Client: The target is a mitochondrial import inner membrane translocase subunit from Eurotiomycetidae, with this sequence: MDQSLDVSKLSDADKKELSQHLQNESQKAAIQQNVHHLADTCWKKCITSKITSGRLDKNEEACASNCVDRWMDTNLAVLKHLETLQRQ

The starting nanobody, numbered sequentially along its chain, is: QVQLVESGGRLVQTGGSLRLSCAASGDTSSIFMVGWFRQAPGKEREFVAAINWIGSRTYYADSVAGRFTISRDNAKNTVALQMNSLKPEDTAIYYCAAQVGFNLENPKLYWGQGTQVTVSS

A model of the two together, with the target as the first chain:
């Protein structure tokens, strides 16, 4: 028995609900990818010594927090820079 | 493909309030940040406000900080700009822009057509 969803048999209301769900799941996936990339970038910059206690020290924690903040402000800078390039 | 449609621009009196809306459609899952820009006649377009797509951070130009509030409704794929204490200097065409591209890879900026805001004395 074919267990795949047959979209052609859904009502218009069901199609709208399915589309919204898929969009929400796609947005969650994009956020997760963003967090993974951010975590990897900040880890490589901030964790330079062996972790022996399972906790970050004060300097590592401050570095990671600053790294996250810088990354978010960089995204705003990119937005503004793209706007400048598209002026004319 | 992302399409943006602004709405809500109109004539208002100095000191008044106005709410602009930017509706996004198409492949909105790739939107990373949404911003508002404005351009008055004879001036360069300038940044007004921005919000990341998940809504956790907002940014404002100094000239509008404290008077304008950017927000989003993720369920409706809309971003709003609440404009209070309007001044004649706020008169401009307001444009919504969406930054597409994950983690700065191949970022692109998509624009709406603009909505006119006119603040009379």
């Amino acid at each position: 028995m074919d267990q795949s969803l047959d979209v052609s048999k859904l009502s218009d209301a069901d199609k709208k609900e399915l589309s919204q769900h898929l969009q929400n799941e796609s947005q969650k996936a994009a956020i997760q990818q963003n967090v993974h990339h951010l975590a990897d970038t900040c880890w490589k910059k901030c964790i330079t010594s062996k972790i022996t206690s399972g906790r970050l020290d004060k300097n590592e924690e401050a570095c990671a927090s600053n790294c996250v903040d810088r990354w978010m402000d960089t995204n705003l800078a990119v937005l503004k820079h793209l706007e400048t390039l598209q002026r004319q | 493909q992302v399409q943006l449609v602004e709405s809500g621009g109109r004539l208002v009196q100095t000191g008044g309030s106005l709410r602009l809306s930017c509706a996004a459609s198409g492949d909105t899952s790739s939107i990373f940040m949404v911003g508002w820009f404005r351009q008055a006649p004879g001036k360069e377009r300038e940044f007004v406000a921005a919000i990341n797509w998940i809504g956790s951070r907002t940014y404002y130009a100094d000239s509008v900080a404290g008077r304008f509030t950017i927000s989003r409704d993720n369920a409706k794929n809309t971003v709003a700009l609440q404009m209070n204490s309007l001044k004649p200097e706020d008169t401009a065409i307001y444009y919504c822009a969406a930054q597409v591209g994950f983690n700065l890879e191949n970022p692109k900026l998509y624009w709406g057509q603009g909505t006119q805001v006119t603040v009379s004395s």

Every structure and outcome here is a computational prediction, not a laboratory measurement. What does M33F/F102Q/N103T do to the nanobody?

Consultant: It underperforms the starting design in silico. The mutations put a ring into CDR1 and remove one from CDR3, but neither design is placed reliably on the target, so contacts cannot explain the result. The start remains our reference, the best design so far.

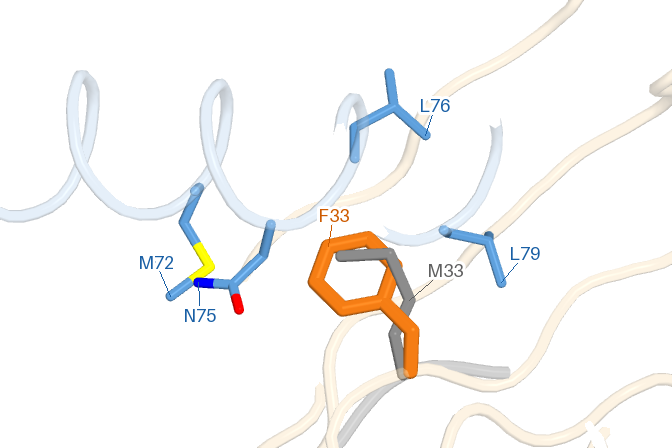
M33F near target M72, N75, L76 and L79, with the old binder laid onto the new pose; close-ups show old side chains in gray, new ones in orange and target residues in blue. Each close-up shows one of several predicted models, with close polar atoms joined by dashes; a bond that most other predictions lack is treated as absent in the text.

Client: What about M33F/K108I?

Consultant: Predicted affinity decreases. The same CDR1 phenylalanine now accompanies the loss of a positive charge in CDR3, and the pose stays uncertain. M33F is common to both variants, but it never appears alone, so it cannot take the blame.

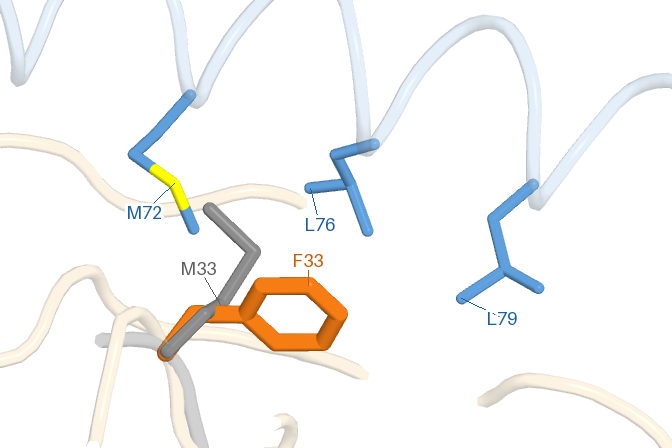
M33F near target M72, L76 and L79, with the old binder laid onto the new pose.

Client: How does W53H/F102N/N103H compare?

Consultant: It comes out about level in silico, so the reference stays. Two large aromatics, in CDR2 and CDR3, become smaller and more polar, and position 103 gains a ring, yet no dependable binding mode emerges.

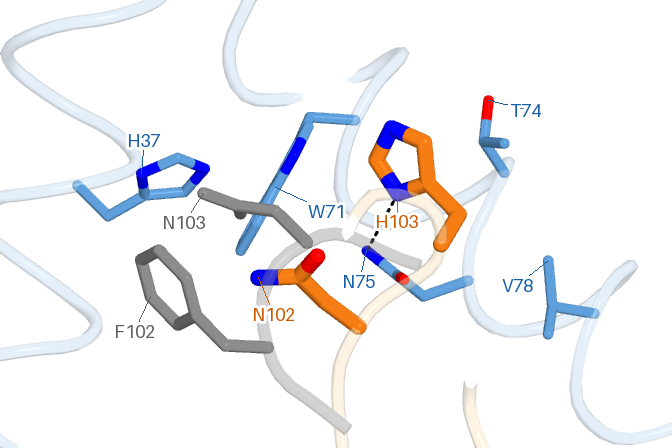
N103H and F102N near target H37, W71, T74, N75 and V78, with the old binder laid onto the new pose.

Client: And S29T/N106E?

Consultant: Predicted affinity is essentially unchanged, and neither mutation is kept. An extra methyl group in CDR1 and a negative charge in CDR3 leave the nanobody's placement unresolved.

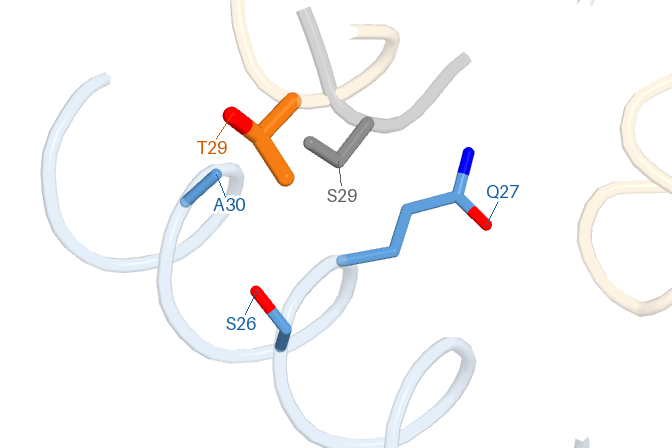
S29T near target S26, Q27 and A30.

Client: What happens with F102W/L109N?

Consultant: The calculation disfavors it. Within CDR3, one ring grows and a leucine turns polar. There is no trustworthy interface from which to tell which change matters.

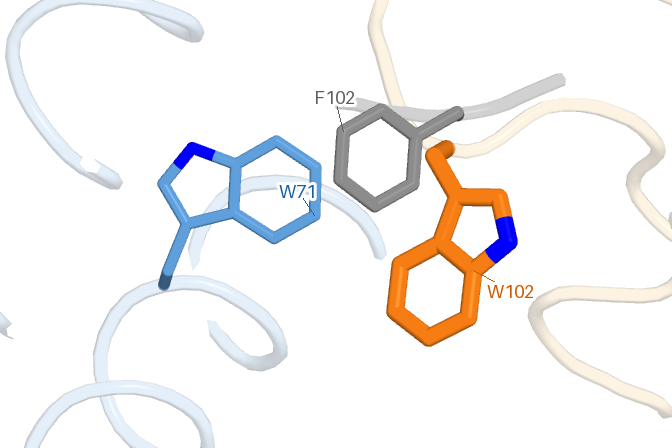
F102W near target W71, with the old binder laid onto the new pose.

Client: How does N52I/L109I fare?

Consultant: It is computed to be unfavorable. CDR2 trades an amide for a hydrophobic side chain, while the branch point at CDR3 position 109 moves closer to the backbone. The docking is too uncertain to suggest a cause.

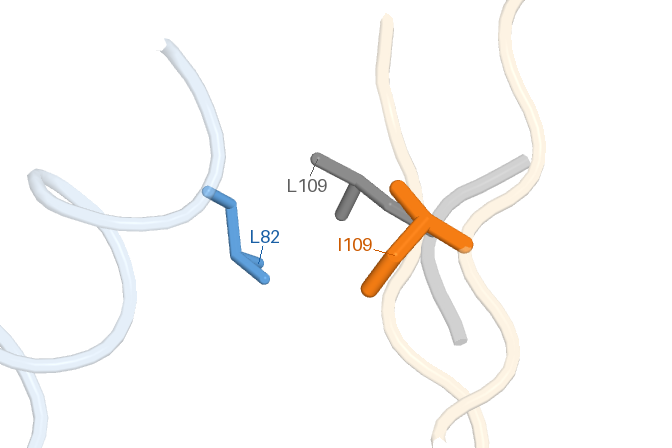
L109I near target L82, with the old binder laid onto the new pose.

Client: What about F32L/K108M/L109Y?

Consultant: This variant underperforms the reference in silico. CDR1 loses a ring, and CDR3 gains one while losing a charge. Again, there are no credible contacts to interpret.

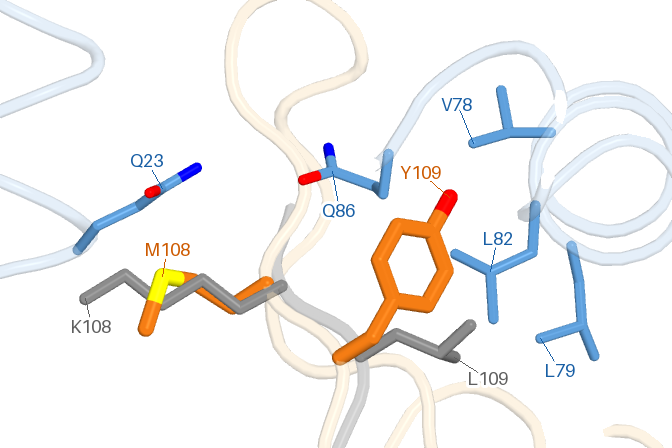
L109Y and K108M near target Q23, V78, L79, L82 and Q86, with the old binder laid onto the new pose.

Client: And L104I/K108M?

Consultant: The calculation shows no real preference, so we keep the reference. Swapping a CDR3 leucine for its isomer and neutralizing the lysine does not settle where the nanobody sits.

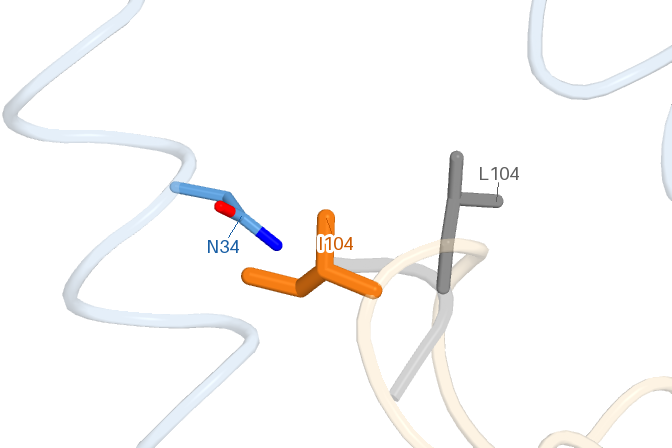
L104I near target N34, with the old binder laid onto the new pose.

Client: What does M33I/W53L give?

Consultant: About the same predicted affinity, and it is not carried forward. Branched aliphatic side chains in CDR1 and CDR2 keep both positions hydrophobic, and the pose remains undefined.

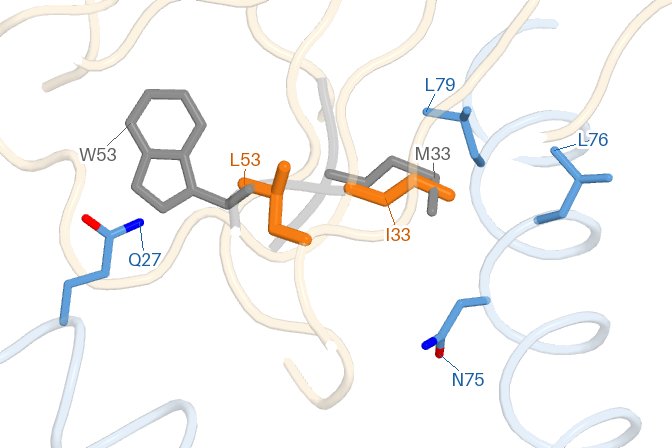
M33I and W53L near target Q27, N75, L76 and L79.

Client: How about F102I/L104I?

Consultant: It is computed to be roughly neutral. The two CDR3 isoleucines change shape more than chemistry and yield no convincing interface. The starting design is still the reference.

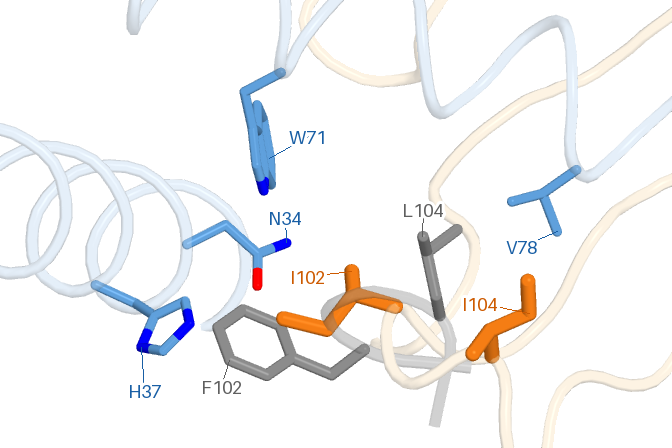
F102I and L104I near target N34, H37, W71 and V78, with the old binder laid onto the new pose.

Client: What happens with F32N/G55L?

Consultant: Predicted affinity increases, and this becomes the reference. A defined pose now appears. In CDR1, N32 hydrogen-bonds to the target's N75, which a phenylalanine side chain cannot do. In CDR2, L55 rests against the target's M72, supplying hydrophobic surface that glycine lacks. Each plausibly helps anchor the nanobody, but their contributions cannot be separated.

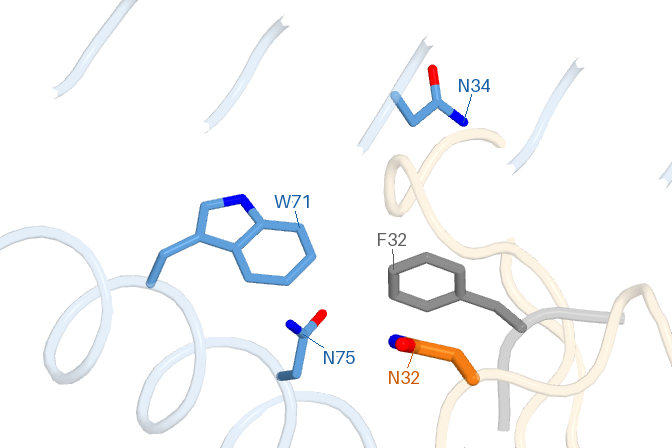
F32N near target N34, W71 and N75.

Client: From there, what does D27S/N32Y/L109V do?

Consultant: The calculation strongly disfavors it, and the pose becomes unreliable. In the reference, the nanobody's D27 in CDR1 has no consistent contact, but N32 bonds to target N75, and L109 lies against target L79, L82, E83 and Q86. Tyrosine may be too bulky to reproduce that bond, and valine too short to cover that patch.

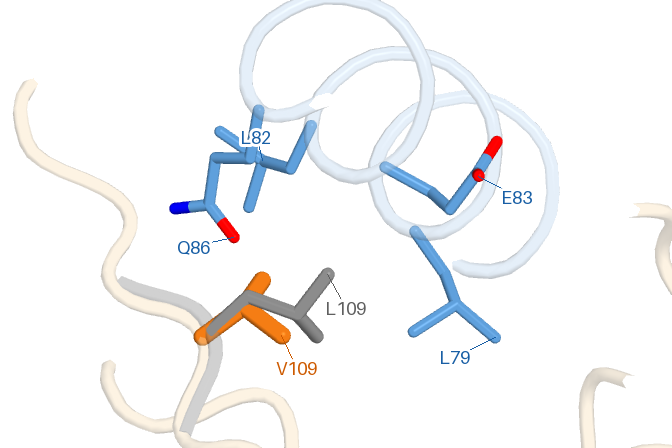
L109V near target L79, L82, E83 and Q86, with the variant laid onto the earlier design's pose.

Client: And F102L/L109F?

Consultant: Predicted affinity decreases sharply, again with no dependable pose. The reference's F102 sits against target N34 and W71. Leucine offers less surface there, while a rigid ring may fit poorly in L109's place on the target helix. Every variant that replaces L109 has lost ground, suggesting that leucine's shape matters, though each carries other mutations too.

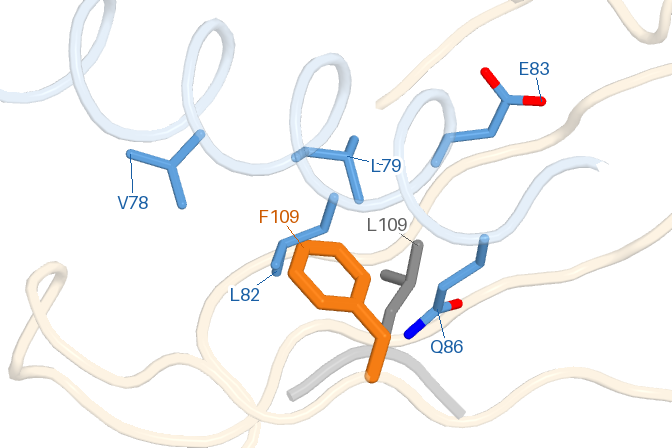
L109F near target V78, L79, L82, E83 and Q86, with the variant laid onto the earlier design's pose.

Client: What about T28R/M33Q/N52I?

Consultant: It outperforms the reference by a wide margin in silico and takes its place. In CDR1, T28 has no lasting contact, whereas R28 hydrogen-bonds to target Q23 and N24 and adds backbone bonds to Q23 and Q27. A long side chain with several donors suits this amide-rich stretch of helix. M33 lies against target N75 and L76; Q33 instead bonds to the backbone of N75 and touches L79. I52 meets target M72 as N52 does, but with a better hydrophobic match.

Elsewhere, the backbone of nanobody G26 gains a bond to target Q23, W53 reaches target I31, and Y59 bonds to the backbone of target D73. Nanobody Q99 and F102 lose contact with target L79 and W71, respectively. The new hydrogen bonds are a likely source of the gain, but no mutation is isolated, and N52I also appears in an earlier, disfavored variant.

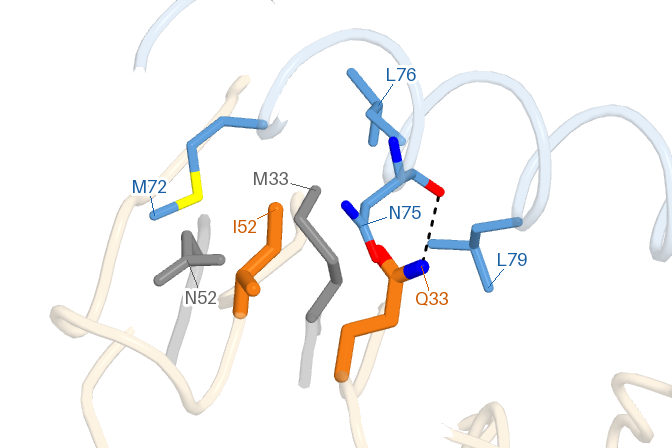
M33Q and N52I near target M72, N75, L76 and L79.

Client: How does S29N/N32L compare?

Consultant: It is computed to be highly unfavorable, and the placement turns uncertain. The reference's S29 only grazes target Q23, S26, Q27 and A30, while N32 bonds to target N75. Leucine is close to asparagine in size but cannot make that bond. Like the tyrosine variant, this suggests that position 32 needs a small polar group, although crowding from N29 could also contribute.

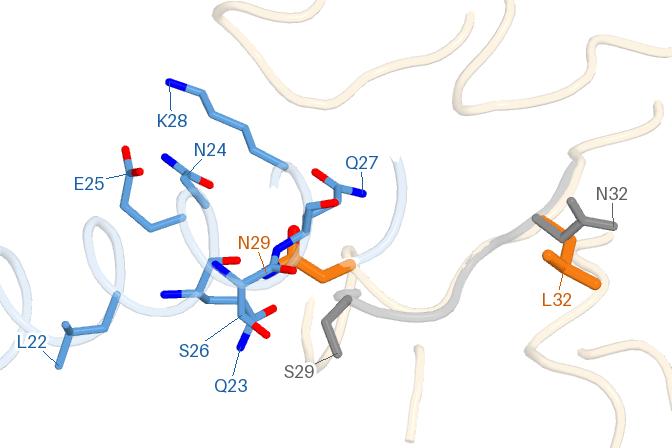
S29N and N32L, with target L22, Q23, N24, E25, S26, Q27 and K28 drawn and the variant laid onto the earlier design's pose.

Client: What does R28Y/S29T/Y59L do?

Consultant: Predicted affinity decreases substantially, and the pose shifts. Y28 merely leans on target S26, giving up the arginine's hydrogen bonds, while T29 touches target S26 and A30. In CDR2, the reference's Y59 lies against target M72 and L76 and bonds to the backbones of M72 and D73 and the side chain of D73. L59 contacts target L76 and K80 but has no hydroxyl for those bonds.

Nanobody G26 also loses its bond to target Q23. Framework residues F37 and R45 stop nestling against target E83, and the framework's E44 comes near that like charge. New contacts, from the backbone of nanobody I31 to target N34 and from I52 to target L76, apparently cannot compensate for losing two polar anchors.

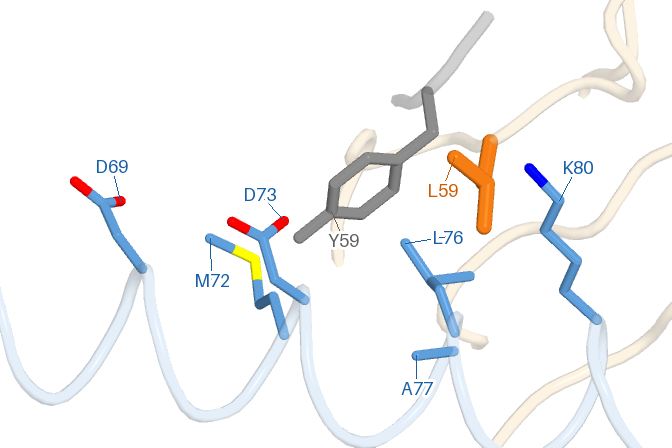
Y59L near target D69, M72, D73, L76, A77 and K80.

Client: And S29T/W53S?

Consultant: The calculation favors it, and it becomes the reference. Where S29 only brushes the helix, T29 settles against target S26. S53 keeps the tryptophan's contact with target I31 using far less bulk. Nanobody R28 gains hydrogen bonds to target Q20 and Q27, and I54 reaches target V35, so the smaller residue may let the loops seat better. S29T has also appeared in a neutral and a strongly disfavored variant, so its value may depend on context, and neither mutation earns sole credit.

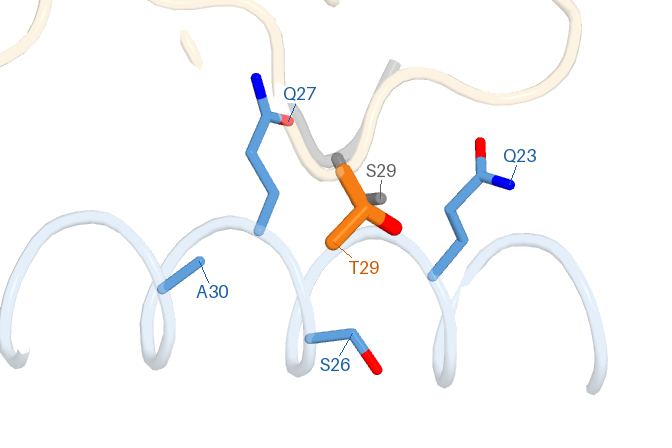
S29T near target Q23, S26, Q27 and A30.

Client: Which design is best overall?

Consultant: That one, carrying T28R/S29T/F32N/M33Q/N52I/W53S/G55L. It far outperforms the start in silico, and its interface is modelled with confidence. Its sequence is: QVQLVESGGRLVQTGGSLRLSCAASGDRTSINQVGWFRQAPGKEREFVAAIISILSRTYYADSVAGRFTISRDNAKNTVALQMNSLKPEDTAIYYCAAQVGFNLENPKLYWGQGTQVTVSS

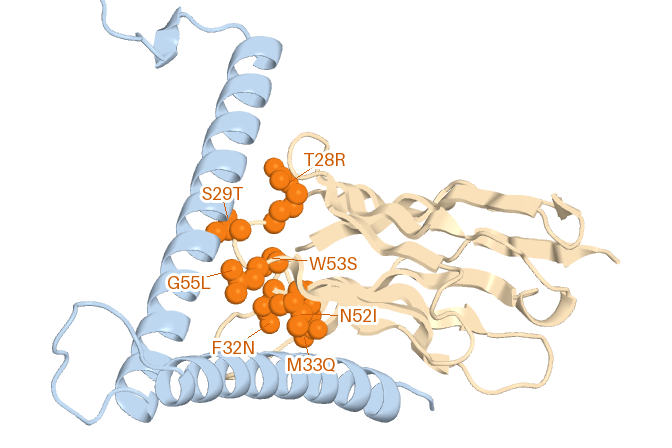
The whole final complex, with the target in pale blue, the binder in pale orange and the side chains that differ from the start as orange spheres.

Client: So what does this target want from a binder?

Consultant: The predictions favor polar anchors around hydrophobic contacts on a largely helical surface. In CDR1, that means a long hydrogen-bond donor, R28, for target Q20, Q23, N24 and Q27, a compact T29 against target S26, and the amides N32 and Q33 for the side chain and backbone of target N75.

In CDR2, they favor aliphatic I52, I54 and L55 over the target's V35, W71 and M72, with a small residue at 53. Y59 supplies both a ring for target M72 and L76 and a hydroxyl for D73, while R57 forms a salt bridge with target D69.

In CDR3, F102 covers target A30, I31 and N34, and the hydrophobic L104, P107 and L109 follow the helix from target T74 to Q86. The framework takes part too: F37, F47 and W111 lie along the target between L76 and Q86, and E44 and R45 pair with target R87 and E83, respectively.

The predictions argue against trading the hydrogen-bonding side chains at binder positions 28, 32 and 59 for ones that only fill space, replacing L109, or bringing an acid close to target E83. Because every variant combines mutations, these preferences remain inferences about computed binding.